The target was a DUF211 domain-containing protein from Nitrososphaerota, possibly just one domain of it.

Target sequence: MSEDPSSLSRVVLDILKPHIPSLVEFCREISKVKGVKKVNGIVVEVDAETDSIKLTVEGRNIDFDELQSVVKRLGAAIHSVDEVLVEG

Starting nanobody, numbered sequentially along the chain: QVQLQESGGGLVQAGGSLRLSCAASGTIDSIGGAGWYRQAPGKEREFVATITEGGSTNYADSVKGRFTISRDNAKNTVYLQMNSLKPEDTAVYYCAVIDKYYNNVTYWGQGTQVTVSS

Modelled complex:
Amino acid sequence: MSEDPSSLSRVVLDILKPHIPSLVEFCREISKVKGVKKVNGIVVEVDAETDSIKLTVEGRNIDFDELQSVVKRLGAAIHSVDEVLVEG
Amino acid sequence: QVQLQESGGGLVQAGGSLRLSCAASGTIDSIGGAGWYRQAPGKEREFVATITEGGSTNYADSVKGRFTISRDNAKNTVYLQMNSLKPEDTAVYYCAVIDKYYNNVTYWGQGTQVTVSS
């Protein structure tokens, strides 16, 4: 069970999100990504064009490629990957 | 209390054009950000275009150059001009808006069907 040799268990992203969809709906969609168990979104900055979001995604064997595609599908962009946790 | 009424969908041949409209009514004070999303059968709803209160636009790569989003703030209405339509554009199109002052809630329309035949 928890004996997988390595697992992507947390990633922190700096997201540039358009004002739509709302943060709640954005995080709900992220939570559907394979391996995700928790999503925390914090608005860091709001300007006329975008919301800057600190997005923390936690789980087990998180599918990072799917995570990237969902972010893009929702109209947002990953500005940077700020933290990665891989567990053995 | 907030209602979004989409119109302008329908059946069109490939290469054709449609113009979608989305009128907001009810207790919304003003439209902040707005956009269009679409959902093809068996797929998740995907971003098509957004427009800010100030008029800045953003488009999905698959529609860039063919679709134009615009807004008329006096009428609380958002538009999507769709040109050079392809069968791949077939989907239910949903209008989405955020109230200028209550930005933690997205209002969604009920959707309008766009069908592009080859």

All structures and binding changes here were predicted by computer, and none was measured experimentally.

The first candidate made Ser56Gly in CDR2 and Val97Ile, Ile98Phe and Asn104Gly in CDR3, and the modelled interface deteriorated. Ser56 had hydrogen-bonded to target Glu49 and Ile98 had packed against target Ile20 and Ser22, while the other two only grazed the target. The variant could not be placed reliably, so no single cause emerged. The starting design remained the reference, the best so far on which further edits were made.

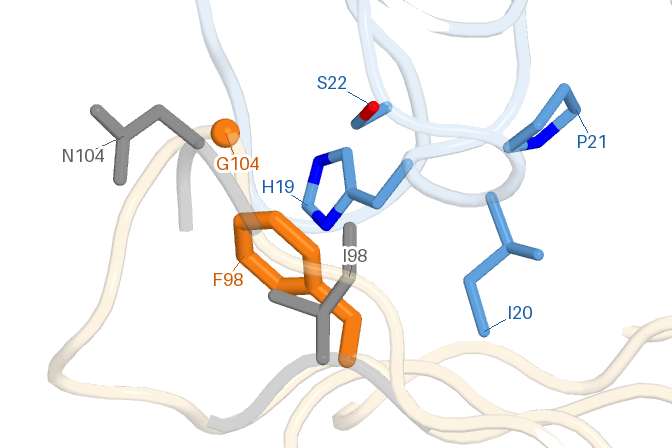
Ile98Phe and Asn104Gly near target His19 to Ser22, with old side chains gray, new ones orange and target residues blue. Throughout, dashed lines are the polar contacts of just the one model drawn; the description keeps to bonds found in a majority of the models.

Gly35Arg, in CDR1, had a negative predicted effect. The glycine had just brushed target Ile20, and the arginine version gave no trustworthy pose. A long, charged side chain was probably hard to accommodate beside that hydrophobic residue.

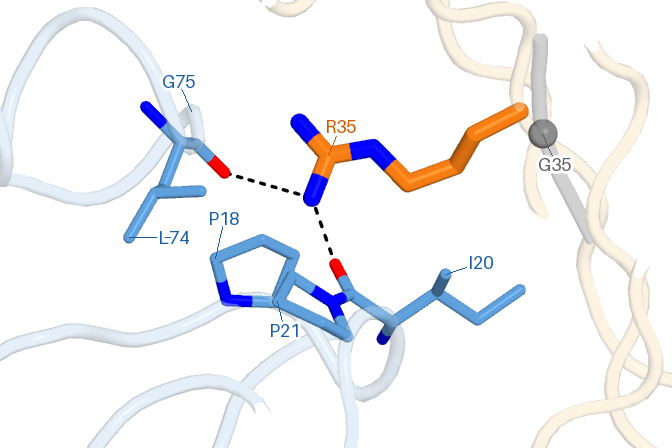
Gly35Arg with target Pro18, Ile20, Pro21, Leu74 and Gly75.

With Gly33Ser, also in CDR1, the modelled interface improved. Where glycine had only skimmed target Ile20, serine hydrogen-bonded to target His19 and packed against both residues. A small hydroxyl side chain apparently suited this loop, offering the histidine a polar partner with little added bulk. This became the reference.

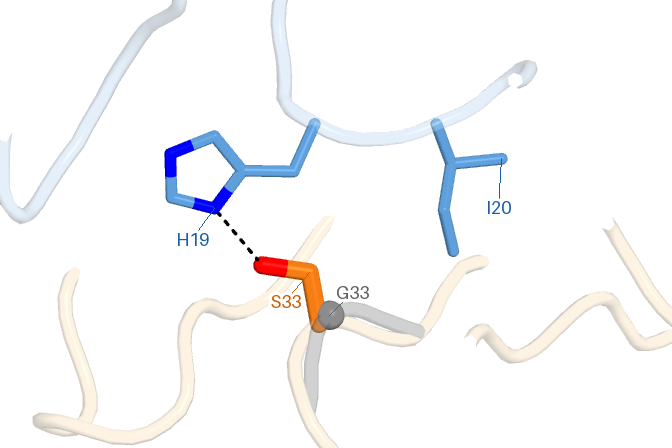
Gly33Ser beside target His19 and Ile20.

The next candidate paired Gly35Met with Thr106His in CDR3, and the predicted effect was strongly negative. Thr106 had hydrogen-bonded to target Glu25 and the backbone of target Ser22. Histidine may have disturbed those bonds, or methionine may have crowded target Ile20, but without a dependable pose neither could be confirmed.

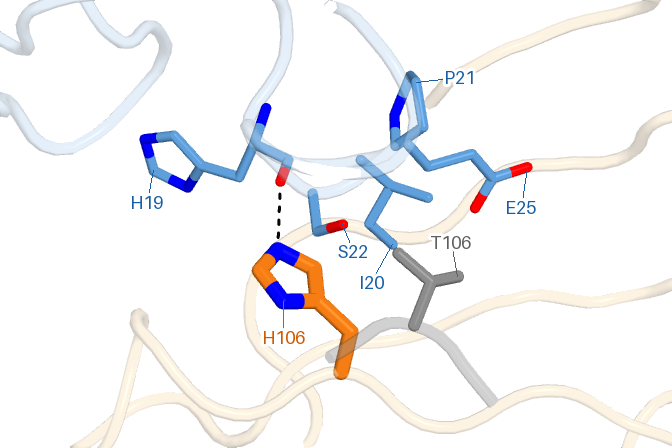
Thr106His with target His19 to Ser22 and Glu25.

Combining Thr52Arg in CDR2 with Thr106His made the modelled interface deteriorate sharply. Thr52 had lain at the edge of target Ala48 and Glu49, where arginine might in principle have formed a salt bridge, but no credible complex appeared. Histidine was common to this candidate and the previous one, which made it suspect without isolating it.

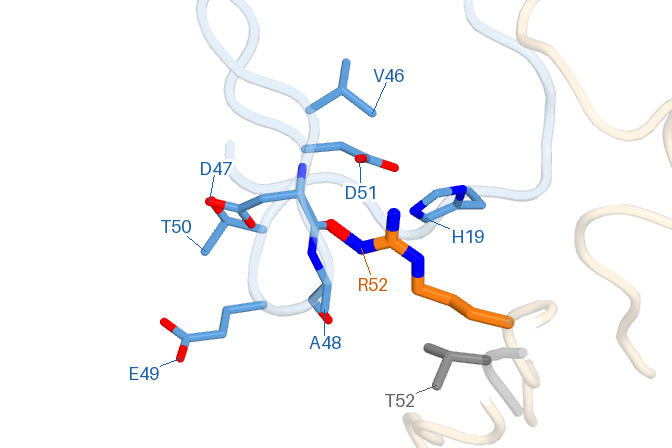
Thr52Arg near target His19 and Val46 to Asp51.

For Gly35Phe, Thr52Ser, Ser56His and Thr106Val together, the predicted effect was heavily negative. Valine resembles threonine in shape but lacks the hydroxyl that could bond to target Ser22 and Glu25. The edits also replaced the serine bonded to target Glu49 and put another large side chain beside target Ile20. Any of these might have mattered, as the pose was too uncertain to interpret.

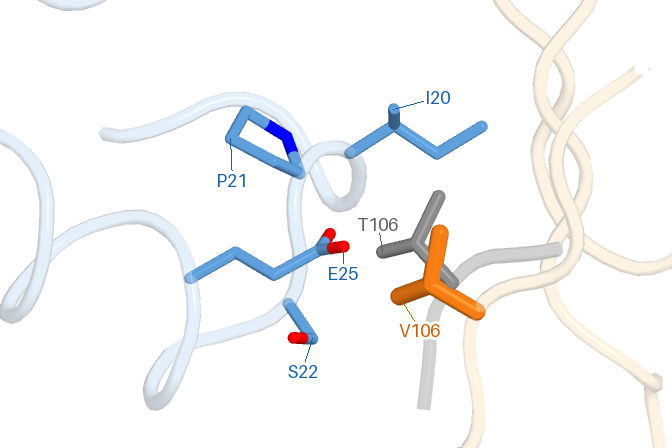
Thr106Val, laid onto the earlier design's pose, with target Ile20 to Ser22 and Glu25.

Ser56Gly alone left the modelled interface essentially unchanged. The hydrogen bond and packing with target Glu49 dwindled to a faint touch, and binder Asn104 lost a backbone hydrogen bond to target Ser22. Those contacts seemed dispensable, suggesting that the first candidate's trouble involved its CDR3 edits. The reference kept Ser56.

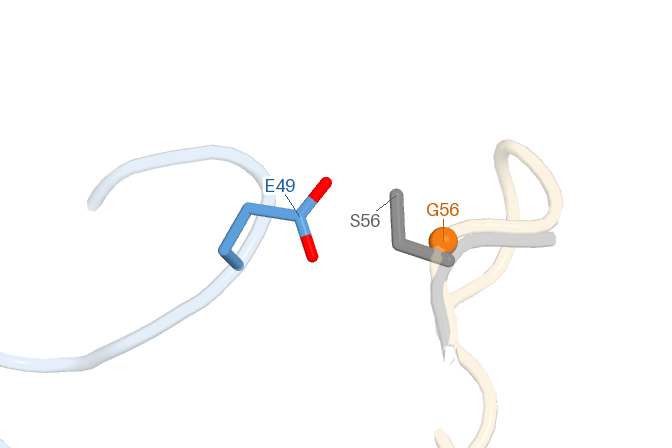
Ser56Gly next to target Glu49.

Ala34Gly in CDR1 with Ala96Val and Ile98Gln in CDR3 gave a positive predicted effect. Position 34 stayed marginal, valine packed on target Ile20 as alanine had, and position 98 shifted from Ile20 to target His19, a plausible neighbor for a polar amide.

Elsewhere, binder Ser33 and Tyr37 stopped packing on Ile20 and Thr50 began to, while Ser56 no longer packed on target Glu49. Framework Tyr37 now rested on target Leu74 and hydrogen-bonded to its backbone. The gain may have come from this reseating, though no edit could be credited individually. All three entered the reference.

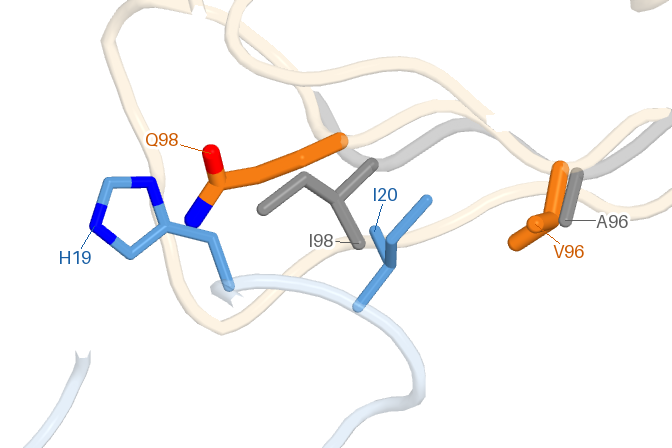
Ile98Gln and Ala96Val by target His19 and Ile20.

When Ser33Arg was joined by Thr50Leu, Thr52Pro and Asn58Tyr in CDR2, the modelled interface deteriorated badly. The edits removed the serine bonded to target His19 and the threonine packed on target Ile20, whereas positions 52 and 58 had been peripheral. No reliable pose resulted. Arginine could have been too large for the serine's place, and proline could have distorted CDR2.

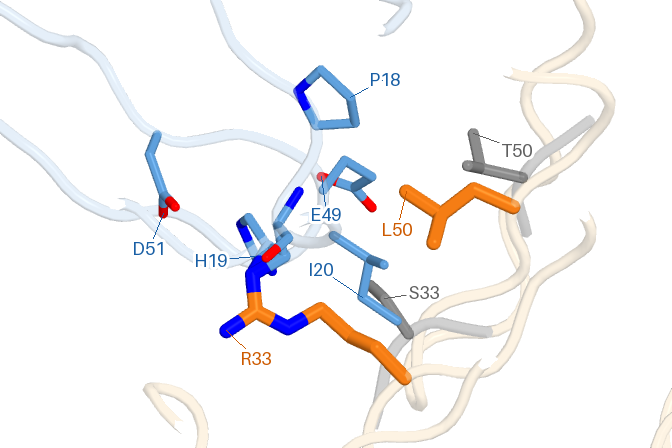
Ser33Arg and Thr50Leu with target Pro18 to Ile20, Glu49 and Asp51.

Val96Ile plus Val105Glu, both in CDR3, improved the modelled interface. Isoleucine kept the packing on target Ile20 and also reached target Pro21, while position 105 had no consistent contact before or after. Fuller hydrophobic coverage was the likelier explanation, although an indirect contribution from glutamate was possible. Both edits were carried forward.

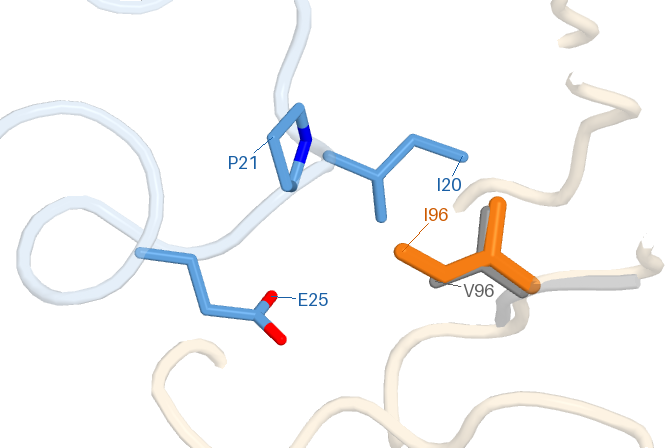
Val96Ile with target Ile20, Pro21 and Glu25.

The predicted effect of Ser33Ala, Ser56Gly, Ile96Ala and Gln98Gly was negative. Ala33 packed on target Ile20 but could not hydrogen-bond to target His19, and Ala96 gave up the packing on Ile20 and Pro21. Position 98 was only lightly engaged either way, and Gly56 lost the bond to target Glu49.

Binder Tyr37 also lost its hold on target Leu74. New packing by Thr52 on Glu49 and Thr106 on Ile20 and Pro21 evidently did not compensate. Since Ser56Gly had been neutral earlier, the losses around His19, Ile20 and Leu74 were the more plausible causes.

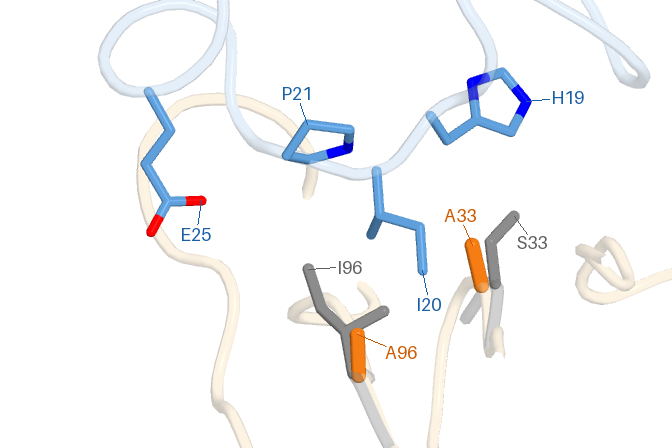
Ser33Ala and Ile96Ala near target His19 to Pro21 and Glu25.

A candidate with Gly35Ala, Ser56Gly and the CDR3 edits Tyr101Ser and Asn103Pro had a positive predicted effect. Ala35 packed against target Ile20, suggesting room for a methyl group where candidates with arginine, methionine or phenylalanine had all fared worse. Binder Ser33 regained its packing on Ile20, while Thr50 left Ile20 and Ile96 left target Pro21. Gly56 again gave up the bond to target Glu49, on which Thr52 now packed.

Positions 101 and 103 made no steady contact, though proline might have stiffened the loop. Alanine offered the most direct explanation but was not tested alone. All four edits passed into the reference.

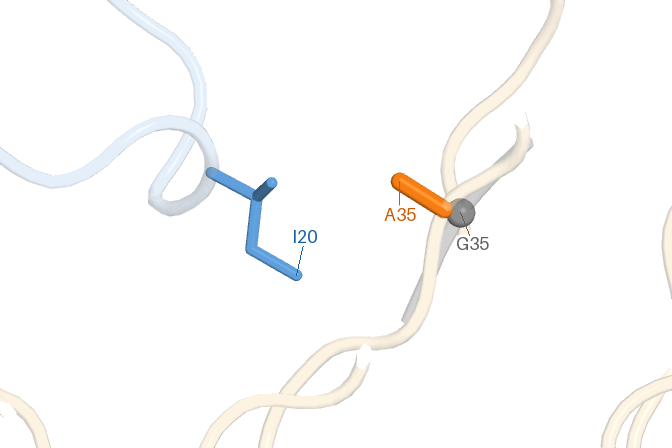
Gly35Ala beside target Ile20.

On its own, Asn58Tyr caused the modelled interface to deteriorate. Asparagine had scarcely reached target Gly75, and tyrosine found no lasting partner. So small a change in contacts did not explain the decline.

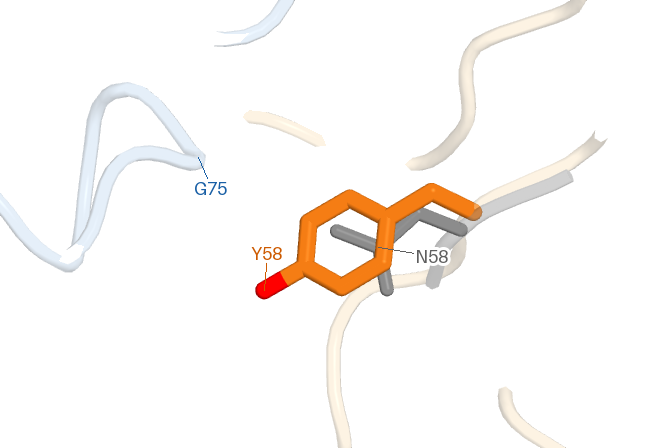
Asn58Tyr near target Gly75.

Gly56Lys, Asn104His and Thr106Glu together produced a negative predicted effect. Lysine packed on target Glu49 as binder Thr52 lost that contact, and position 104 still only grazed target Ser22. Glu106 packed on target Pro21 and Ser22 and bonded to the Ser22 backbone, but the hydrogen bond to target Glu25 disappeared.

Framework Trp108 lost its bond to Glu25 too, although binder Arg45 gained a salt bridge there. Repulsion between the two glutamates was a reasonable but unproven explanation.

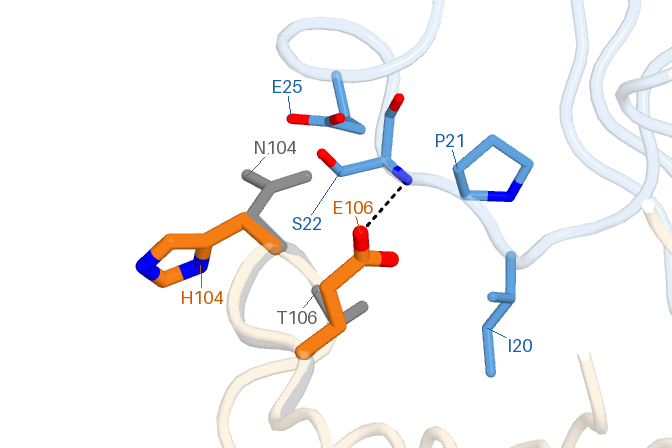
Thr106Glu and Asn104His with target Ile20 to Ser22 and Glu25.

Thr106Asn had a roughly neutral predicted effect. Asparagine preserved the hydrogen bond to target Glu25 and added packing on target Ser22, so one uncharged donor apparently stood in for another. The reference retained threonine.

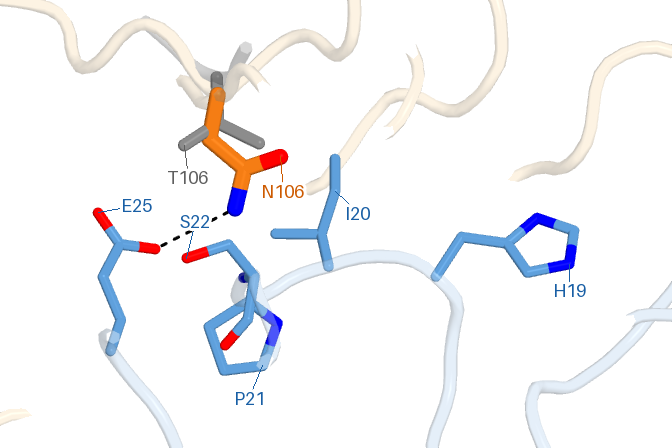
Thr106Asn with target His19 to Ser22 and Glu25.

After Thr106Tyr, the modelled interface held about level. Tyrosine exchanged the bond to target Glu25 for one to the backbone of target His19 and packed on target Ile20 and Ser22, while binder Tyr37 stopped packing on target Leu74. Gains and losses seemed to cancel, implying that position 106 could tolerate bulk and did not strictly need Glu25. Threonine stayed.

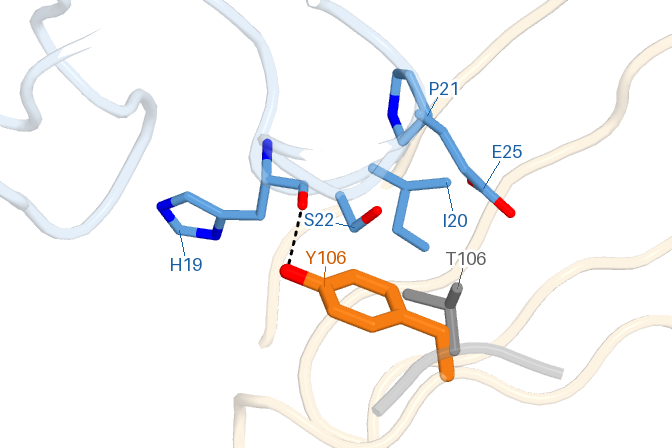
Thr106Tyr with target His19 to Ser22 and Glu25.

The best design overall carried Gly33Ser, Ala34Gly, Gly35Ala, Ser56Gly, Ala96Ile, Ile98Gln, Tyr101Ser, Asn103Pro and Val105Glu. Its modelled interface was greatly improved over the start, though the prediction was only moderately confident.

Final sequence: QVQLQESGGGLVQAGGSLRLSCAASGTIDSIGSGAWYRQAPGKEREFVATITEGGGTNYADSVKGRFTISRDNAKNTVYLQMNSLKPEDTAVYYCIVQDKSYPNETYWGQGTQVTVSS

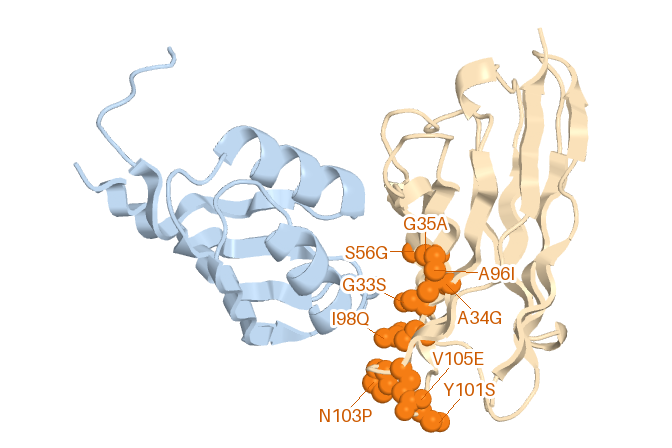
The whole final complex, target pale blue and binder pale orange, with side chains that differ from the start as orange spheres.

The predictions favored a close fit around target His19 and Ile20. Ile20 was covered by binder Ser33, Ala35, Ile96 and Gln98, with a small hydrogen-bonding side chain preferred at 33 for His19, a very small one at 35 and a branched hydrophobic one at 96. Only Ser33 was shown to help by itself. Near target Glu25, the models favored Trp108 and an uncharged hydrogen-bond donor at 106, where threonine, asparagine and tyrosine performed alike.

The unedited framework supplied much of the rest: binder Tyr37 and Phe47 on target Leu74, residues 44 to 47 along target Arg73, and an Asp61 salt bridge to target Lys72. A hydrogen bond from position 56 to target Glu49 appeared optional.

The predictions argued against arginine at 35 and tyrosine at 58. With less certainty, because the edits came in groups, they also disfavored other bulky residues at 35, losing the serine at 33, trimming 96 back to alanine, and histidine, valine or glutamate at 106.